# An antibody Fv against an acyl carrier protein

The surface we are looking at belongs to an acyl carrier protein from Kaistia: a patch of helices and neighbouring loops, mixing hydrophobic and charged side chains. Our binder was an antibody Fv, with heavy (HC) and light (LC) chains each numbered sequentially.

Target sequence: MNPFNRSGNIELARSVIAAALELPTEGVPADGTIETVPGWDSIGHVRIILAIETHRGERLPPEEMLRAIDVPSVAELLG

Starting design: VH: EVKLEESGGGLVQPGGSMKLSCAASGFDLHLYALDWVRQSPEKGLEWVAEIFNSKKGGAIHYAESVKGRFTVSRDDSKSSVYLQMNSLRAEDTGIYYCSGPLFFYWGQGTLVTVSA VL: QVVLTQSPGIMSASPGEKVTITCSASSSVEGLYWFQQKPGTSPKLWIYSTSNLLSGVPARFRGSGSGTSYSLTISRMEAEDAATYYCQQQSETSETFGGGTKLEIK

Co-folded model of the target and the binder:
């Protein structure tokens, strides 16, 4: 795995989550999680999923939606 | 695969008590809120209670119709959520579902019948 | 608390007809969810956040709306679409379901 690609996806994931939750990007640290990032409730989770689907151009099945629990997992889902 | 399985329903007299269980698997329960929803022919689907994950203080919200009579709890180590129902009334009769995360998954339901 | 009013309560449609089910909210909501339920089964999430079909939901379904007015549309009724449909809103402190719309095949 290319470390530069992993780092780029982390920053993209932070930006996606911040936009979805209406936070500044600094409010979403690289180790941020569904438990630690403010506003990551059910509505916020759906907004993050919608943003991932928009980026990928395809719908996520429910089991993938549940894997979006932190910045690294969102980065992985963004592909 | 995500799976929710309700249990504990049955026949109970008005004024009685009953405890329902929801066993969860296929996801990390401590990260998510789960909900109890009931269904009757008269009212259709009716939300009953929600218990949030432990990081949100385990916040609990109840429908007005059950406040003071029902208590929801969770045991993340057993991957389970519970609904303690006290002072049961005929209008509490219905199929009780455990649902979540995000209402994406539902159990099969457990029937509660409150009848004299 | 937000009250959701579904209309109609019951309706019939012939195969191939366009079906529209409405859901009105007593105050503005951020988005609406739709559930399909067939007799003897649990509800299934069908449309999330107003217009997004869950994976596996037929493309003939469409969700739309904003504010207080929302709808579920079936472009061309199929026999398998006969079911009860519930709308739902979600908030931080409560969830509310509509009263349901029973859709029957003629």

Every structure and binding outcome here was computed, not measured. In each round, a script introduced mutations into the best design so far, which I'll call the template.

## Round 1: HC Y32F and LC Q90R

The predicted effect of HC Y32F with LC Q90R was a large improvement. The starting design had no reliable docked position. Now F32, in CDR-H1, nestled against target I34, H45, L66 and I69, while R90, in CDR-L3, grazed target I43 and V46. Shedding a hydroxyl plausibly suited that mostly hydrophobic patch, though neither mutation was tested alone. This became the template.

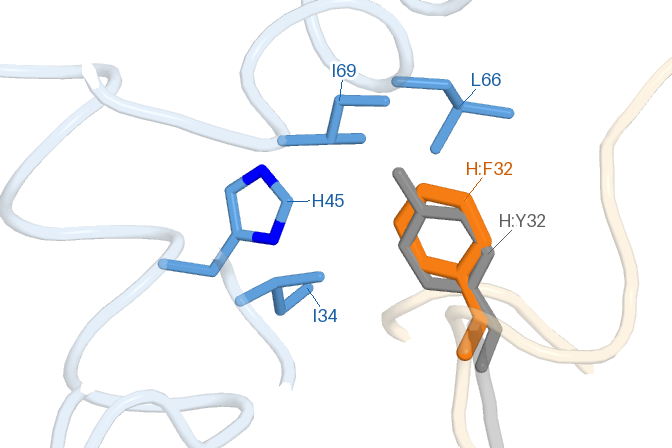
HC Y32F beside target I34, H45, L66 and I69, with the old side chain gray, the new one orange and target residues blue. In every panel, a dashed line is a polar contact in that particular model; the text goes by what most predictions agree on, which may be fewer bonds.

## Round 2: HC N53P and LC N52W

HC N53P with LC N52W disfavored binding in the model. In CDR-H2, proline gave up asparagine's faint touch on target I34 and E35. In CDR-L2, tryptophan kept the contact with target R59 and added L50, but HC F32 lost target I34. We kept the template.

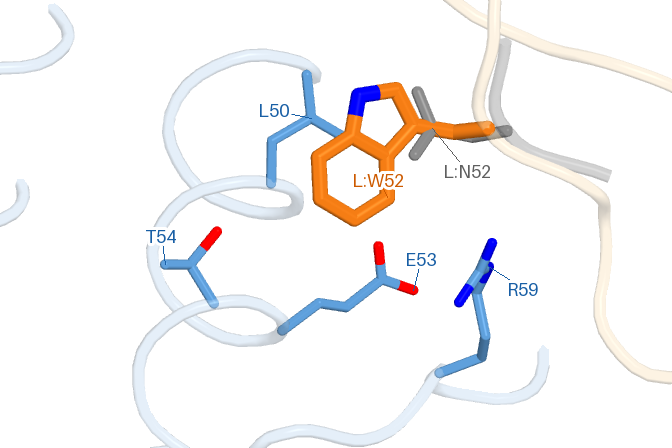
LC N52W near target L50, E53 and R59.

## Round 3: LC S49E and LC N52W

LC S49E with N52W was a probable impairment. Glutamate pressed against target V46 and L50, which serine had only skimmed, and tryptophan again reached target L50 and R59. A charge against hydrophobic side chains may have been costly. The pair was dropped.

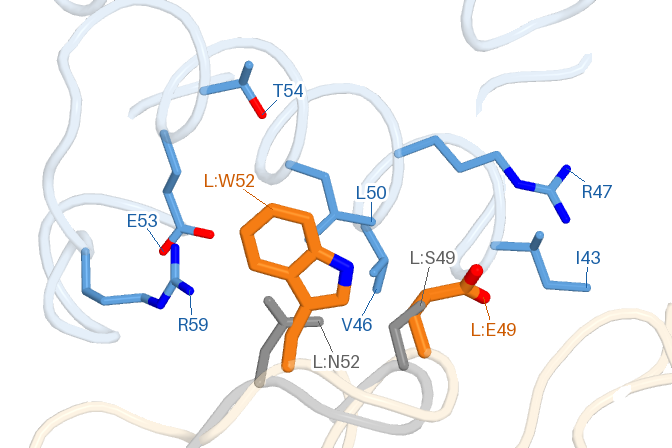
LC S49E and N52W near target V46, L50 and R59.

## Round 4: LC N52W and LC T93S

Against the template, LC N52W with T93S reduced predicted binding. Tryptophan traded target R59 for L50 and E53, while LC position 93 made no lasting contact either way. Tryptophan had now fallen short with three different partners, suggesting that this charged edge preferred the small, polar asparagine. The template stood.

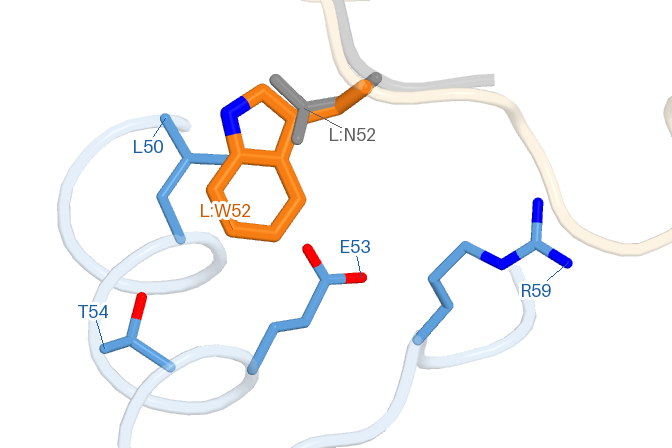
LC N52W beside target L50, E53 and R59.

## Round 5: HC F104I and LC T93S

HC F104I with LC T93S was predicted to favor binding. In CDR-H3, isoleucine kept phenylalanine's contact with target P62 but lost M65, and S93 stayed clear of the target. Elsewhere, LC Y48 gained target E53 and HC Y105 lost target P62. Those contacts don't readily explain the gain. Both mutations were carried forward.

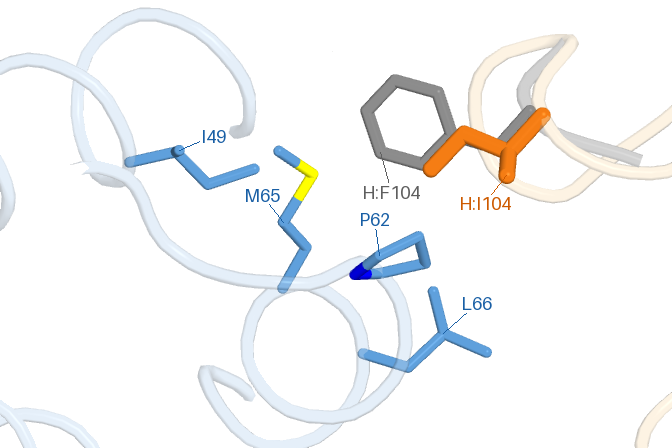
HC F104I near target P62, M65 and L66.

## Round 6: LC E92S and LC E95R

LC E92S with E95R, both in CDR-L3, was a probable improvement. R95 formed a hydrogen bond to target S42, where glutamate had made no stable contact. S92 brushed target D41 as well as I43. Removing two negative charges near an aspartate may also have helped. Both entered the template.

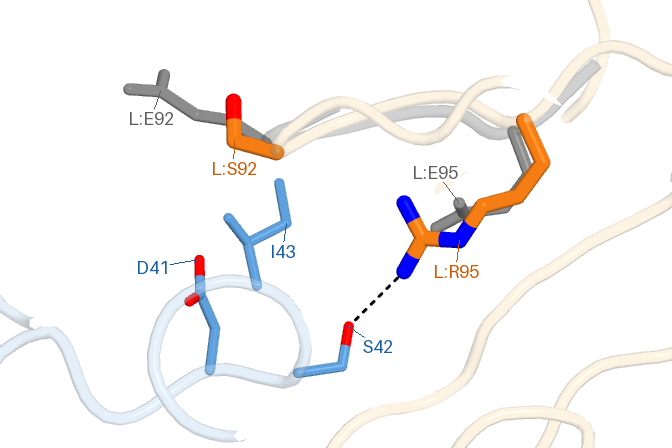
LC E92S and E95R near target D41, S42 and I43.

## Round 7: HC L102H and LC S91A

The computed effect of HC L102H with LC S91A was a large reduction. Histidine, in CDR-H3, kept leucine's contacts with target S42 and H45 and added a hydrogen bond to H45. But A91 lost a light touch on target I43, and HC F32, HC F52 and LC S49 each lost a contact, hinting at a disturbed fit. We discarded the pair.

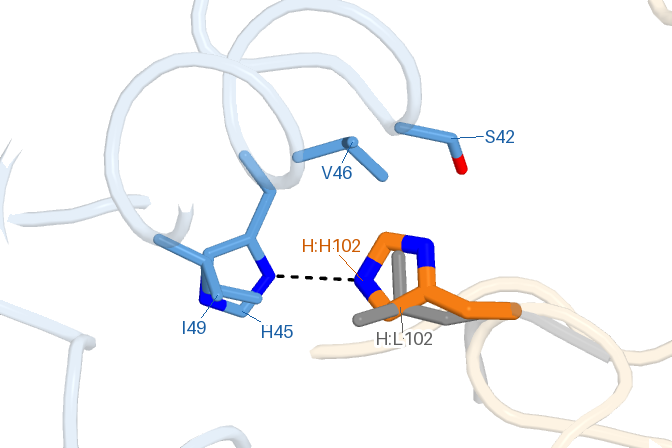
HC L102H beside target S42 and H45.

## Round 8: HC K56N and HC L102P

HC K56N with L102P strongly disfavored binding in the model. In CDR-H2, asparagine kept lysine's hydrogen bonds to the backbone of target I34 and W40 and added V37, while its packing moved from target W40 to E35. Proline let go of target S42 and H45 entirely, which seemed the likelier cost. Neither was kept.

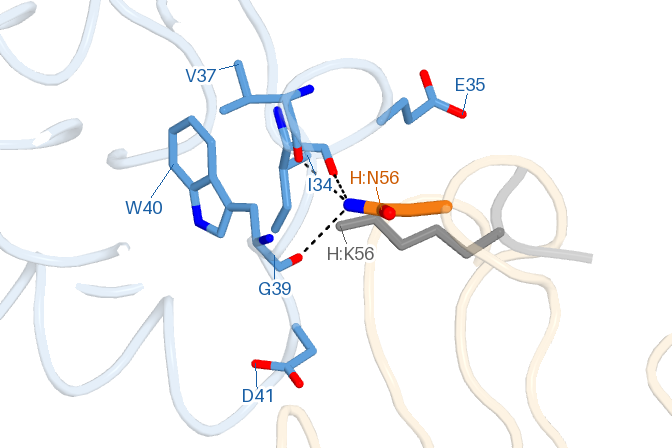
HC K56N near target I34, E35, V37 and W40.

## Round 9: HC F27H and HC P101Y

HC F27H with P101Y was a probable impairment, and a large one. H27, in CDR-H1, leaned more firmly on target L66, which Y101 contacted as proline had. HC K55 gained a salt bridge to target E35, but HC L31 lost target I69 and LC S49 lost target L50. Perhaps proline had been holding CDR-H3 in shape. The template stayed.

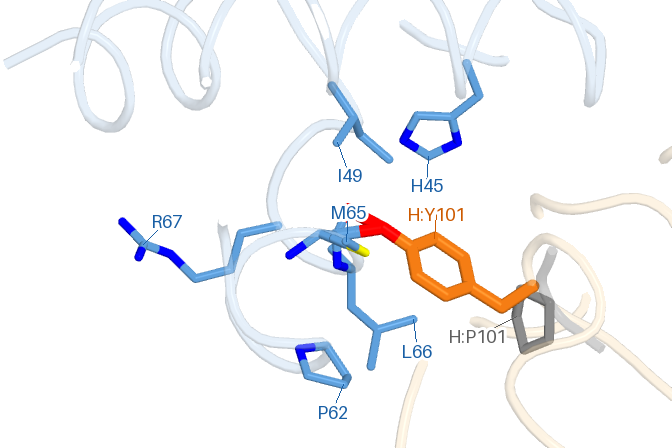
HC P101Y near target H45, P62 and L66.

## Round 10: HC F32P and HC K55S

Judged against the template, HC F32P with K55S sharply reduced predicted binding. Proline retained target I34 but lost H45, L66 and I69, presumably leaving that patch unfilled. Serine swapped lysine's packing on target E35 for a hydrogen bond to its backbone, and HC L31 lost target I34 and E35. Both mutations were dropped.

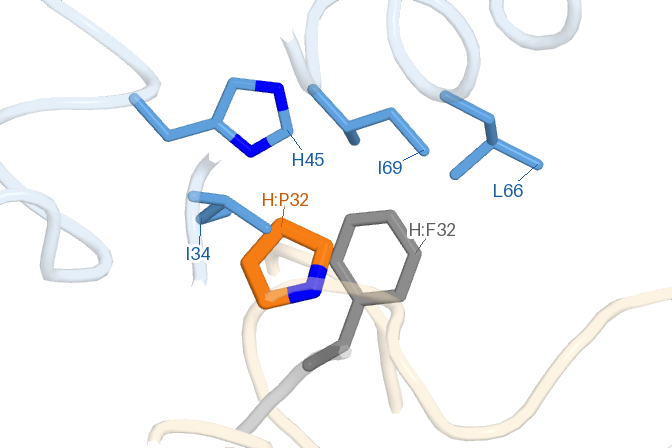
HC F32P near target I34, H45, L66 and I69.

## Round 11: HC F52L and LC S55F

HC F52L with LC S55F had a neutral influence on modelled binding. The smaller leucine lost target D41, while the larger phenylalanine, in CDR-L2, spread from target P61 onto L60 too. Loss and gain may have cancelled. We kept the template.

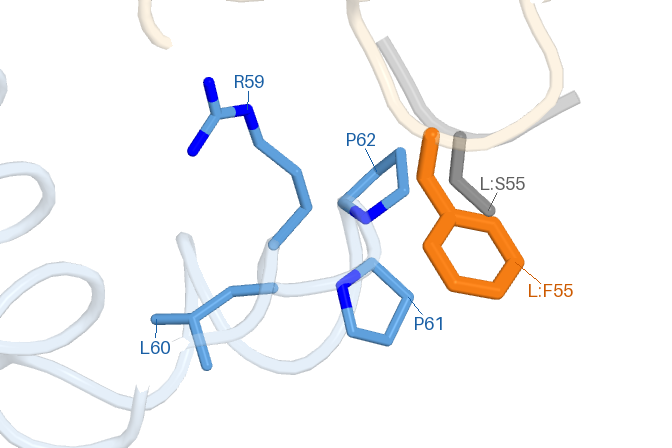
LC S55F beside target L60 and P61.

## Round 12: LC Y33M and LC S91F

LC Y33M with S91F was a probable impairment, and a severe one. Y33, in CDR-L1, had only grazed target V46, and S91 target I43. Neither replacement held any contact, and LC Y48 lost target E53. Such small losses hardly explained the drop. The pair was set aside.

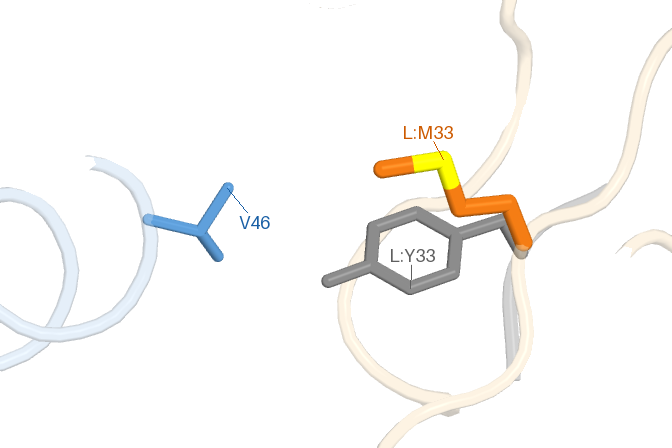
LC Y33M near target V46.

## Round 13: HC F32L and LC S92E

The predicted effect of HC F32L with LC S92E was a reduction. Leucine only skimmed target I34, H45, L66 and I69, suggesting that hydrophobicity without the ring's bulk was insufficient. The restored glutamate brushed target D41 and I43 as serine had, but put negative charge near the aspartate. The template remained.

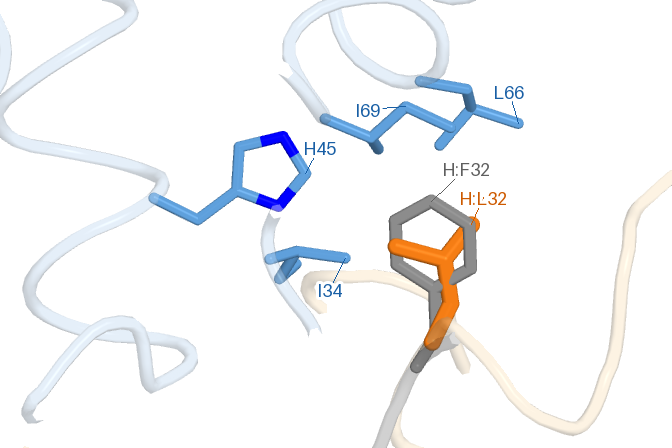
HC F32L near target I34, H45, L66 and I69.

## Round 14: HC L102Y and LC E30D

HC L102Y with LC E30D was predicted to strongly disfavor binding. D30, in CDR-L1, preserved the salt bridge to target R47. Tyrosine kept target S42 and H45, reached L66 and hydrogen-bonded to H45. However, HC F32 lost target H45 and HC K56 lost its hydrogen bond to target W40, so the ring may have displaced its neighbours. Neither mutation was kept.

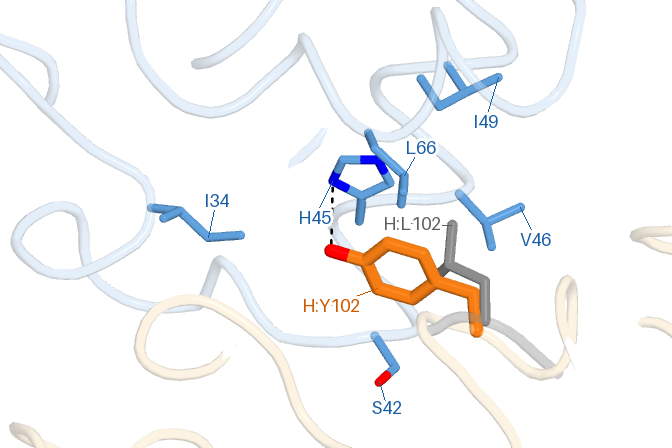
HC L102Y beside target S42, H45 and L66.

## Round 15: HC K55A and HC K56Y

HC K55A with K56Y was a probable wash. Alanine still rested on target E35. Tyrosine lay along target G39, W40 and D41, and its backbone partners were W40 and D41 where lysine's had been I34 and W40. This loop apparently accepted more than one arrangement. The template stood.

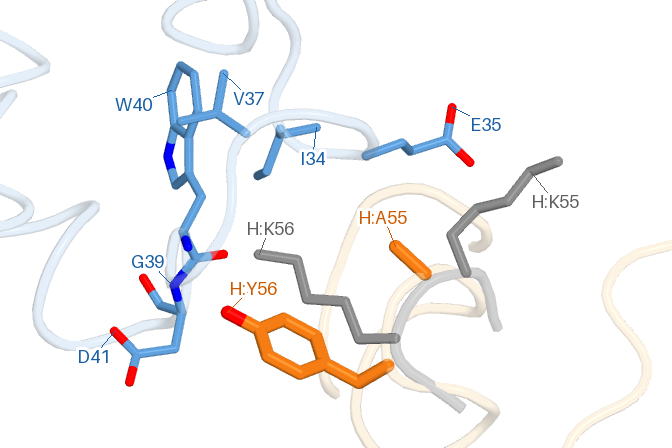
HC K55A and K56Y near target E35, G39, W40 and D41.

## Round 16: LC Y33A and LC R90K

LC Y33A with R90K greatly reduced computed binding. Lysine grazed target I43 and V46 just as arginine had, while alanine lost tyrosine's slight touch on V46. Both designs lacking Y33 had fared much worse, so it may have supported the surrounding loops, though it was never changed alone. We dropped the pair.

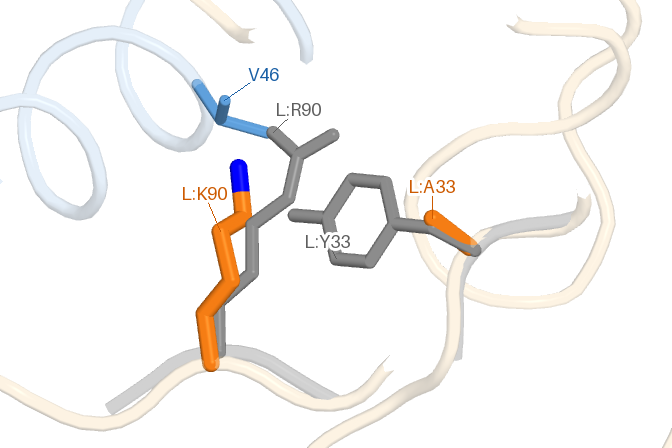
LC Y33A and R90K near target V46.

## The final design and what the target wants

The best design came from round 6 and carried HC Y32F and F104I with LC Q90R, E92S, T93S and E95R. It had a confidently modelled interface and far better predicted binding than the start.

Final design: VH: EVKLEESGGGLVQPGGSMKLSCAASGFDLHLFALDWVRQSPEKGLEWVAEIFNSKKGGAIHYAESVKGRFTVSRDDSKSSVYLQMNSLRAEDTGIYYCSGPLFIYWGQGTLVTVSA VL: QVVLTQSPGIMSASPGEKVTITCSASSSVEGLYWFQQKPGTSPKLWIYSTSNLLSGVPARFRGSGSGTSYSLTISRMEAEDAATYYCQQRSSSSRTFGGGTKLEIK

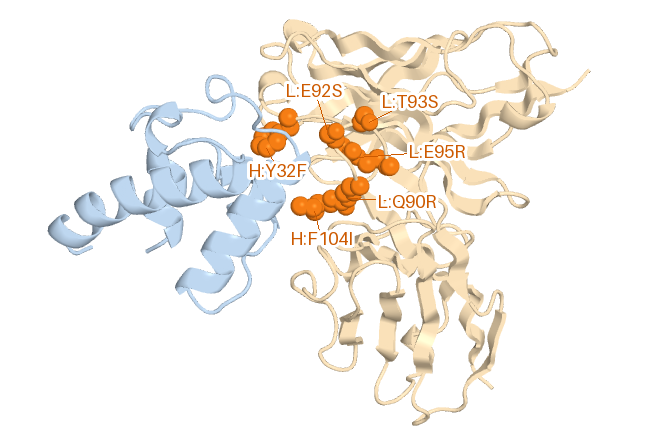
The whole final complex, with the target pale blue, the binder pale orange and side chains that differ from the start as orange spheres.

Remembering that mutations always came in pairs, the predictions favored a hydrophobic centre: phenylalanine at HC 32 against target I34, H45, L66 and I69, leucine at HC 102 against target S42 and H45, and proline at HC 101 against target L66. HC L31 added packing on target I34 and I69, and HC I104 on target P62.

Around that centre, they favored polar partners: LC R95 for target S42, acidic LC E30 for target R47, LC Y48 for target E53, and small LC N52 for target R59. HC 56 bonded to the target backbone around W40, where lysine or tyrosine could serve.

The predictions argued against shrinking HC F32, replacing HC L102 or LC Y33, and placing tryptophan at LC 52. More tentatively, they disfavored glutamate near target D41 or L50. An extra hydrogen bond or contact was often no predicted gain when neighbouring residues lost their hold.